The binder covers a surface of helix, strand and neighbouring loops on ubiquitin-like small modifier protein 1 from Candidatus Binatus sp. Nothing here is measured: every structure and every effect on binding is predicted.

Target sequence: MSIAMVFHLPSALRRFAGDNEVVEMGLALDVRMTISDAFVMLGGDYPAIRQRVLDDQNNIRRHVNVFVNGENVRFMQGGQTQVSNDSEVWIYPALSGG

Starting nanobody (VHH): QVQLVESGGGLVQAGGTLKLSCAASGSISRIYYMAWYRQAPGKQRELVASILISGRIEYADSVKGRFTISKDNAENTLYLRMNSLKPEDTAVYYCKADQQRGRSSTEYWGQGTQVTVSS

Modelled complex:
Amino acid sequence: MSIAMVFHLPSALRRFAGDNEVVEMGLALDVRMTISDAFVMLGGDYPAIRQRVLDDQNNIRRHVNVFVNGENVRFMQGGQTQVSNDSEVWIYPALSGG
Amino acid sequence: QVQLVESGGGLVQAGGTLKLSCAASGSISRIYYMAWYRQAPGKQRELVASILISGRIEYADSVKGRFTISKDNAENTLYLRMNSLKPEDTAVYYCKADQQRGRSSTEYWGQGTQVTVSS
Repeated sequence: MSIAMVFHLPSALRRFAGDNEVVEMGLALDVRMTISDAFVMLGGDYPAIRQRVLDDQNNIRRHVNVFVNGENVRFMQGGQTQVSNDSEVWIYPALSGG
Repeated sequence: QVQLVESGGGLVQAGGTLKLSCAASGSISRIYYMAWYRQAPGKQRELVASILISGRIEYADSVKGRFTISKDNAENTLYLRMNSLKPEDTAVYYCKADQQRGRSSTEYWGQGTQVTVSS
């Protein structure tokens, strides 16, 4: 049994993941990556989600907020924030109208 | 299932160059991490170089500047170009791939290729 990263999707993104509120992504036990790497990996199954979160340089888009384990990555290392196979990720628009 | 087949090992004099290949075949979708490991006699297997699906590359300190990892996505083949080889690089070199399978991840290993560097 492996532990998986959990992505909690805002309503605007659920249509790209079969209307699921949550997407899980399994990693090897010792693999570490940045949150930007994780979204690139997620884009293998969910290209539209990646496209809406990352720009073409793999930076998190200005209007998107990403929380890892309850903290907004903009106040950490941004897209370079480390994640692991037990991280919980929340995705929100930057403005409340999103 | 994923099959990994290494090739390109051999005997080379110190200062020489070798290029290792690792061909991946089978159900190869969703491979997100590929790497070269090596194991010298009496030592633990150690990471040499790795590449993530994002393109992020890492090298062991002992090989930086001498070894280059690359991947040909069209051929699903991982390469390791080894320049300025030293006797301490002598080891069996293994290819590893990690594949995401939904909520889990599966690792695959090749059988290895011997690299021997003579002084």

Residues are numbered sequentially along each chain, without an antibody numbering scheme. The starting design is the first lead, and each candidate is made from the current lead and compared with it.

## Candidate 1

Q: What do S54->I in CDR2 and Q100->K in CDR3 do to predicted affinity?

A: They lower it sharply. In the lead, the binder's S54 hydrogen-bonds to D37 and touches V40 on the target's helix, while Q100 lies against the target's M25 and M41. Isoleucine cannot make that bond, and lysine brings charge near the methionines. The candidate cannot be placed reliably, so either mutation may be responsible.

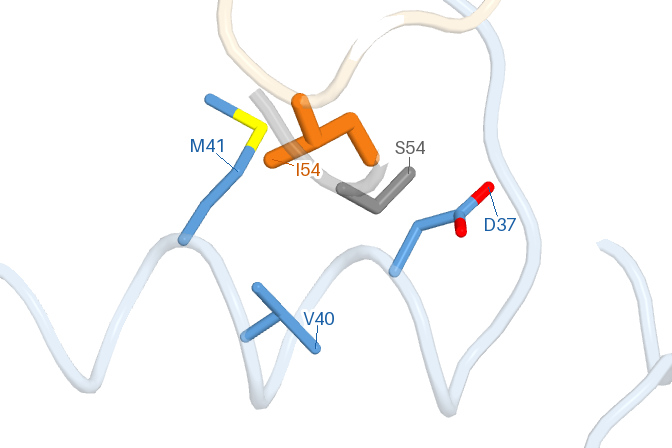
S54->I near the target's D37, V40 and M41, with the old side chain gray, the new one orange and target residues blue. In every panel, a dashed line is a polar contact in that particular model; the description keeps to bonds found in a majority of the models.

## Candidate 2

Q: Is predicted binding stronger or weaker with R56->K in CDR2?

A: Much weaker. The binder's R56 forms a salt bridge with the target's D37, whereas lysine only grazes T34 and D37. Positive charge alone seems insufficient: arginine's reach and broad, hydrogen-bonding tip probably matter.

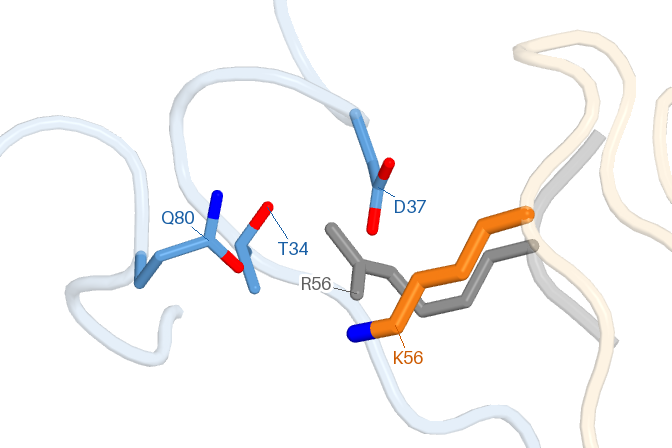
R56->K with the target's T34, D37 and Q80.

## Candidate 3

Q: Could Q100->N and S104->L, both in CDR3, cost the binder some of its modelled grip?

A: No, the grip tightens, and both mutations enter the lead. The shorter N100 gives up the target's M25, keeps M41 and gains a hydrogen bond to the backbone of G26. Binder position 104 only brushes the target's S2 and G26, before and after. The new bond is a plausible cause, but neither mutation is tested alone.

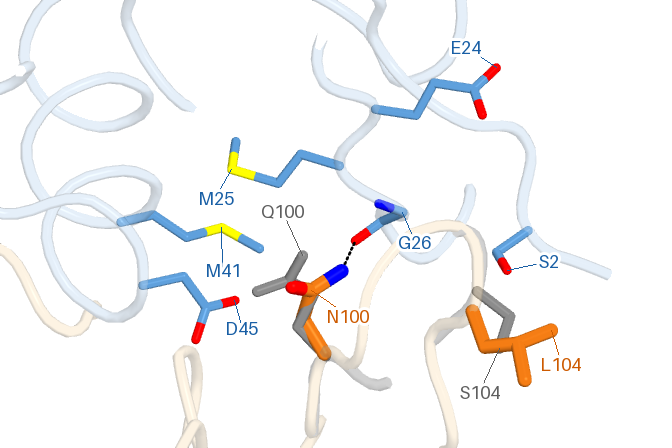
Q100->N and S104->L with the target's S2, E24, M25, G26, M41 and D45.

## Candidate 4

Q: How does predicted affinity respond to L52->F in CDR2 with N100->A in CDR3?

A: It falls. The binder's F52 adds the target's V31 and R32 to leucine's contacts with M33 and D37. Alanine, however, loses the bond to the target's G26 and scarcely reaches M41. This pair alone cannot show which change does the harm.

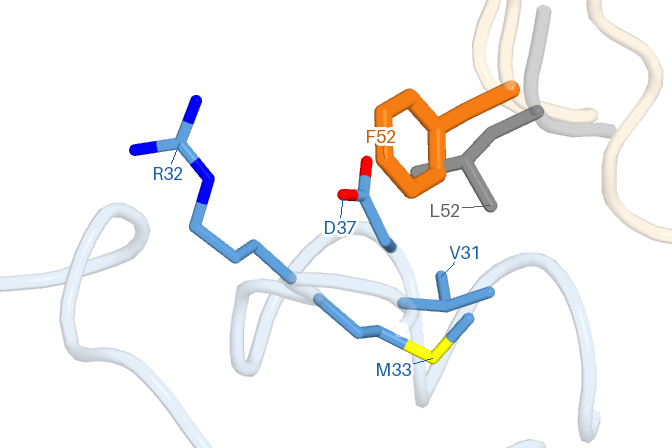
L52->F with the target's V31, R32, M33 and D37.

## Candidate 5

Q: Stronger or weaker: what is predicted for S54->Y in CDR2 with N100->L in CDR3?

A: Far weaker. No trustworthy complex emerges. Tyrosine is much bulkier than the serine bonded to the target's D37, and leucine lacks the amide that bonds to G26. Either could disrupt the fit.

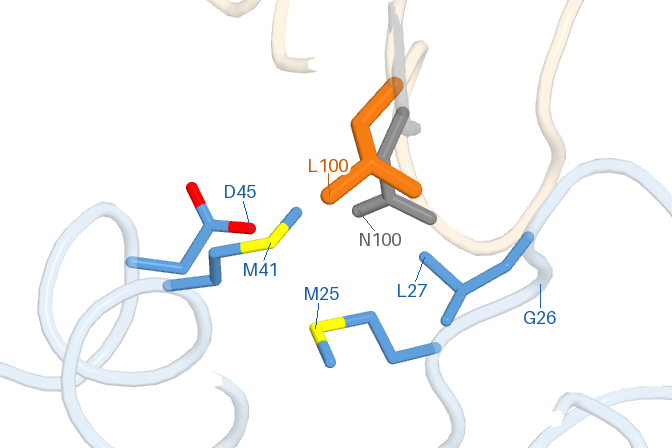
N100->L with the target's M25, G26, L27, M41 and D45.

## Candidate 6

Q: Might S54->R in CDR2 and L104->T in CDR3 loosen the predicted grip?

A: Yes, it loosens. The binder's R54 gains a salt bridge to the target's D37, a hydrogen bond to S36 and contact with N58, while T104 stays peripheral. Meanwhile the binder's L52 and R56 stop nestling against D37. The new arginine may displace useful neighbours, though its effect is not isolated.

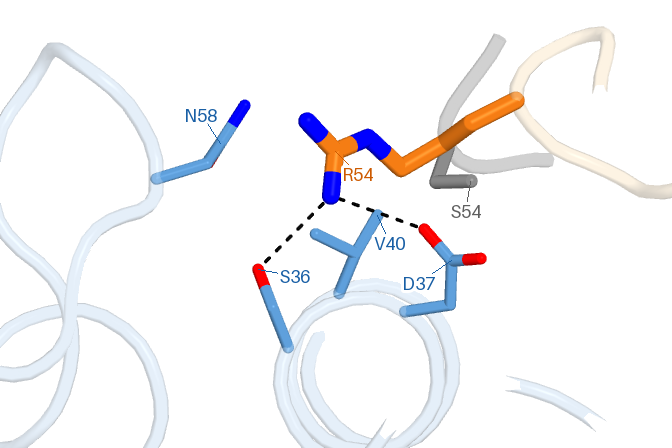
S54->R with the target's S36, D37, V40 and N58.

## Candidate 7

Q: What does L52->F alone do to predicted affinity?

A: It raises it, and F52 joins the lead. The CDR2 ring spans the target's V31, R32, M33 and D37, probably covering this partly nonpolar patch better than leucine. The binder's I53 gains contact with the target's V40, and R56 trades its hydrogen bond to T34 for one to the backbone of R32. This result points to N100->A as the liability in candidate 4.

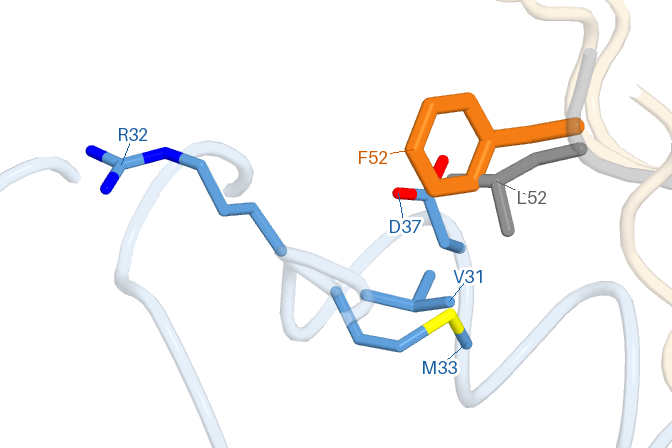
L52->F beside the target's V31, R32, M33 and D37.

## Candidate 8

Q: Do S54->T in CDR2 and D98->Y in CDR3 make modelled binding stronger or weaker?

A: Much weaker. The binder's T54 still bonds to the target's D37. Y98 replaces a marginal aspartate, bonding to the target's backbone at G26 and A28 and touching L27, L29 and M41. Yet the binder's Y32 loses its hold on the target's A28 and M33, so the gains may come at the expense of established contacts.

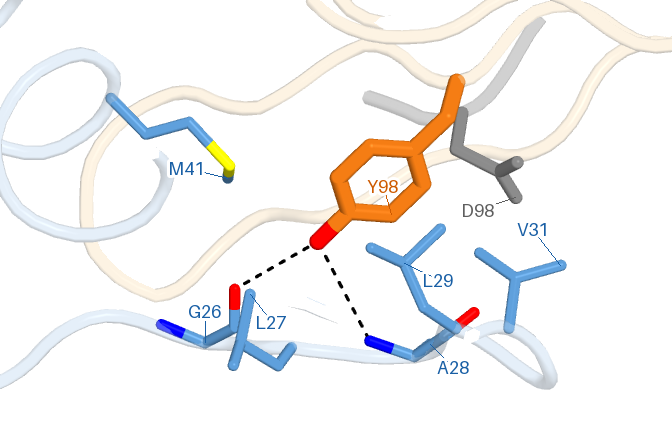
D98->Y with the target's G26, L27, A28, L29, V31 and M41.

## Candidate 9

Q: Could F52->E and I53->W, both in CDR2, reduce the computed grip?

A: Yes, greatly. Glutamate abandons the patch that the ring covered and only skims the target's R32. Tryptophan keeps the target's M41 but loses V40, and the binder's S54 detaches from D37 and V40. Negative charge near D37 or extra bulk against the helix could each be at fault.

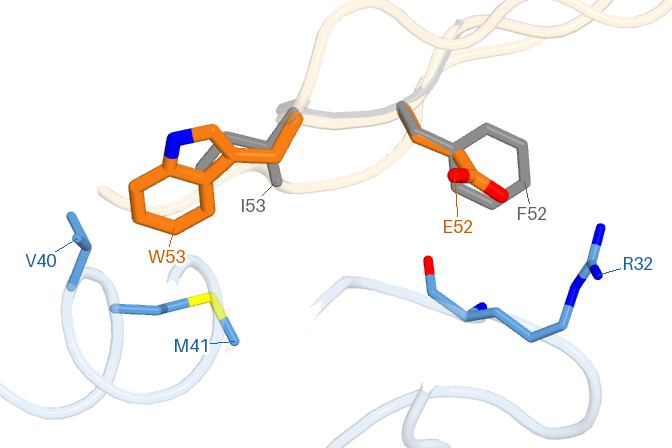
F52->E and I53->W with the target's R32, V40 and M41, the old binder laid onto the new pose.

## Candidate 10

Q: What happens to predicted affinity with S54->T alone?

A: It drops steeply. Threonine keeps serine's bond to the target's D37 and its contact with V40. Nearby in CDR2, I53 loses the target's M41 and R56 loses its bond to R32. The added methyl may nudge the loop, though the contacts do not fully explain so large an effect.

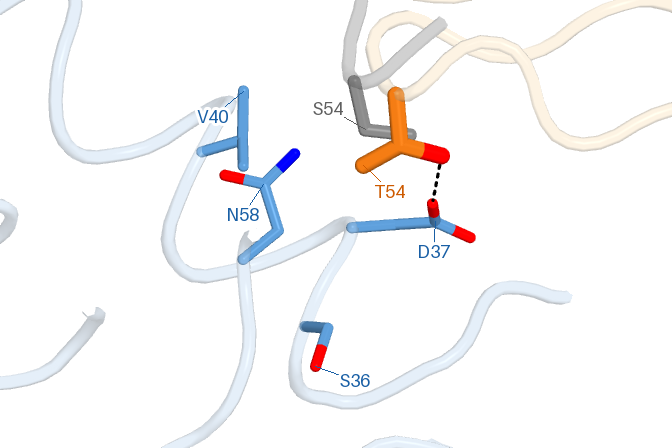
S54->T with the target's S36, D37, V40 and N58.

## Candidate 11

Q: Is the variant with S54->H in CDR2 and N100->L in CDR3 predicted to bind more strongly or more weakly?

A: Far more weakly. Its position on the target is uncertain, so new contacts cannot be read. As in candidate 5, it replaces both the serine bonded to the target's D37 and the asparagine bonded to G26, leaving their effects entangled.

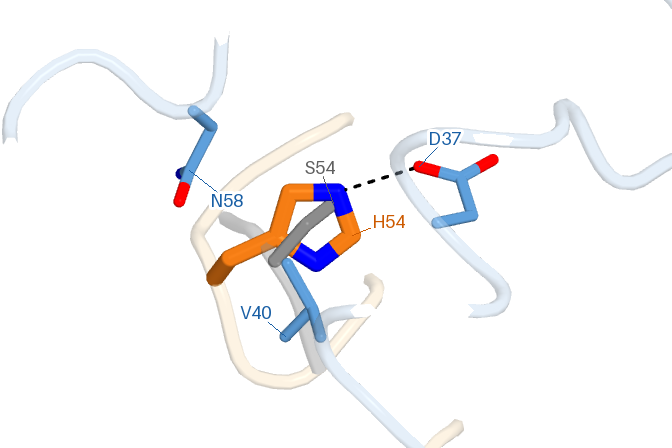
S54->H with the target's D37, V40 and N58.

## Candidate 12

Q: Could D98->Y alone cost the binder some of its predicted grip?

A: No, the grip stays about the same, and the lead keeps D98. Where aspartate hardly meets the target's A28 and V31, tyrosine rests against both and hydrogen-bonds to D30. The binder's S105 loses its bond to A28, perhaps cancelling the gain. Together with candidate 10, this implicates S54->T in candidate 8.

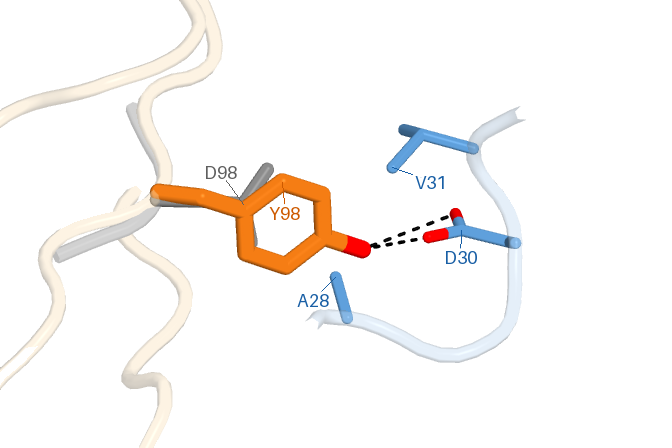
D98->Y with the target's A28, D30 and V31.

## Candidate 13

Q: What do Y32->A in CDR1 and R56->N in CDR2 do to computed affinity?

A: They lower it greatly, and no dependable binding arrangement is found. Alanine removes a ring lying against the target's M33 and M41. Asparagine is short and neutral, so it cannot reproduce arginine's salt bridge to the target's D37. Either loss might be enough.

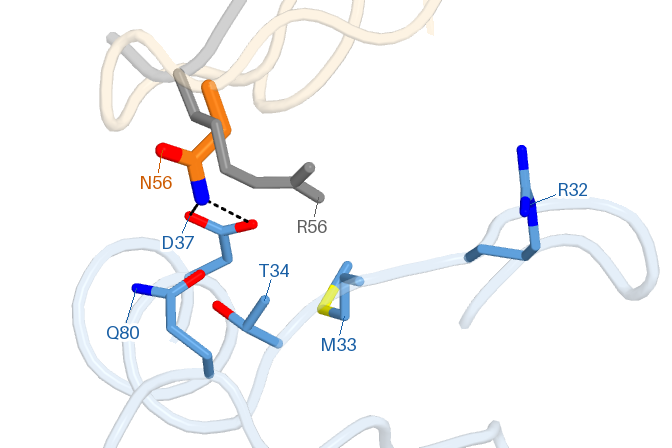
R56->N with the target's R32, M33, T34, D37 and Q80.

## Candidate 14

Q: Is predicted binding stronger or weaker with R30->H in CDR1 and N100->F in CDR3?

A: Much weaker. Histidine reduces the salt bridge with the target's D45 to a hydrogen bond. Phenylalanine touches the target's M25 and M41 but cannot bond to G26, and the binder's I53 loses V40 and M41. The two mutations' effects cannot be separated.

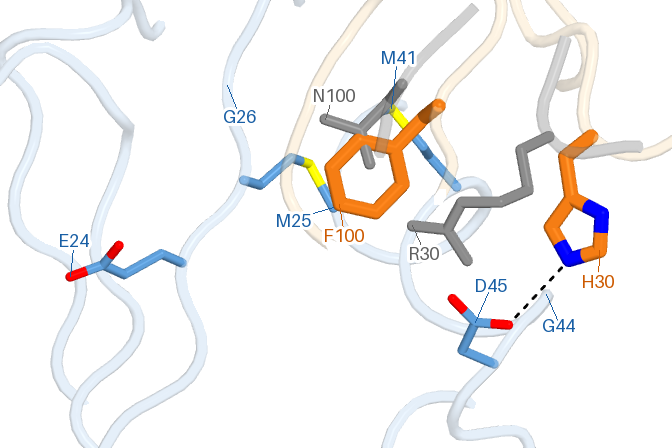
N100->F and R30->H with the target's E24, M25, G26, M41, G44 and D45.

## Candidate 15

Q: Might G102->N in CDR3 loosen the modelled grip?

A: Yes, it loosens. The binder's G102 makes a backbone-to-backbone hydrogen bond with the target's G26, whereas asparagine holds no lasting contact. The binder's R103 also loses its bond to the target's S2. Glycine probably allows a loop shape or close approach that a side chain hinders.

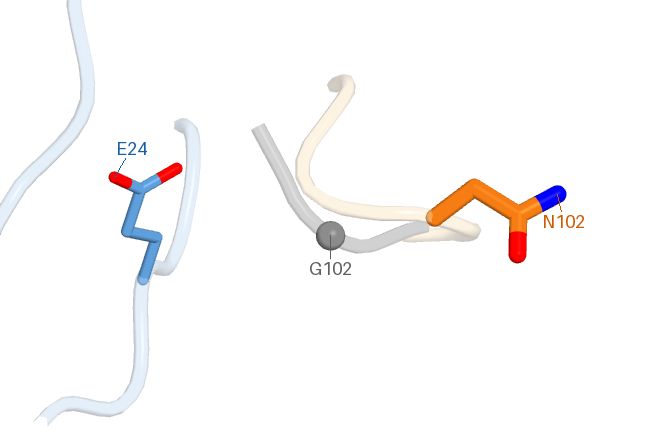
G102->N with the target's E24.

## Candidate 16

Q: How do R30->T in CDR1 and N100->F in CDR3 affect predicted affinity?

A: They lower it sharply. Threonine gives up the salt bridge to the target's D45 and finds no steady partner. F100 again lies against the target's M25 and M41, while the side-chain bond to G26 and the backbone bond from the binder's G102 both disappear. Since candidate 14 also changes both positions, neither can be blamed alone.

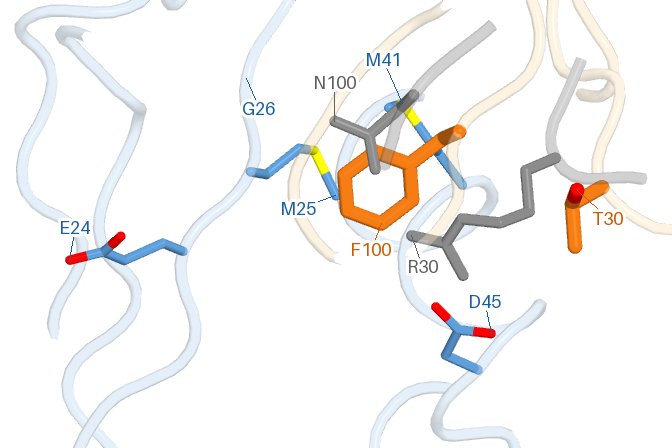
N100->F and R30->T with the target's E24, M25, G26, M41 and D45.

## The overall lead

The best design is candidate 7, carrying L52->F, Q100->N and S104->L. Its modelled interface is confident, and it is predicted to bind far better than the starting nanobody.

Final sequence: QVQLVESGGGLVQAGGTLKLSCAASGSISRIYYMAWYRQAPGKQRELVASIFISGRIEYADSVKGRFTISKDNAENTLYLRMNSLKPEDTAVYYCKADQNRGRLSTEYWGQGTQVTVSS

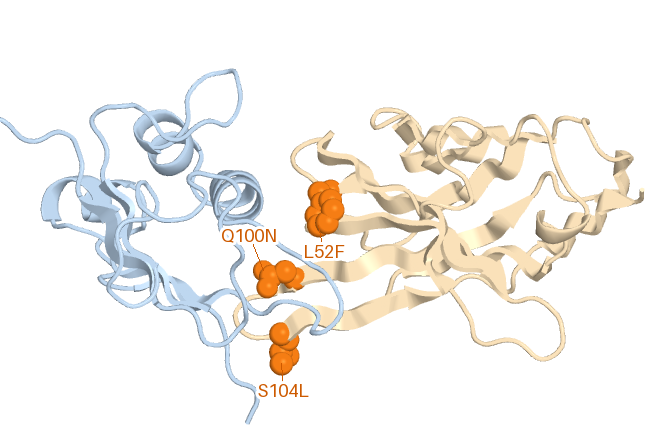
The final complex, with the target pale blue, the binder pale orange and side chains that differ from the start as orange spheres.

## What this target wants

In CDR2, the predictions favor phenylalanine at 52, over the target's V31 to M33, and serine at 54 and arginine at 56, both engaging the target's D37. Even the conservative S54->T and R56->K are predicted to cost a great deal.

In CDR3, they favor glycine at 102 and, less directly, asparagine at 100, both bonding to the backbone of the target's G26. Tyrosine at 98 brings no predicted gain, and the value of leucine at 104 is unresolved.

The modelled interface also uses the binder's Y32 and I53 against the target's M41, and salt bridges from the binder's R30, K96 and R103 to the target's D45, D30 and E24, respectively. None of these binder residues is tested alone.

The predictions argue against enlarging binder positions 54 or 102, replacing R56, putting a nonpolar side chain at 100, or adding contacts that dislodge the existing ones.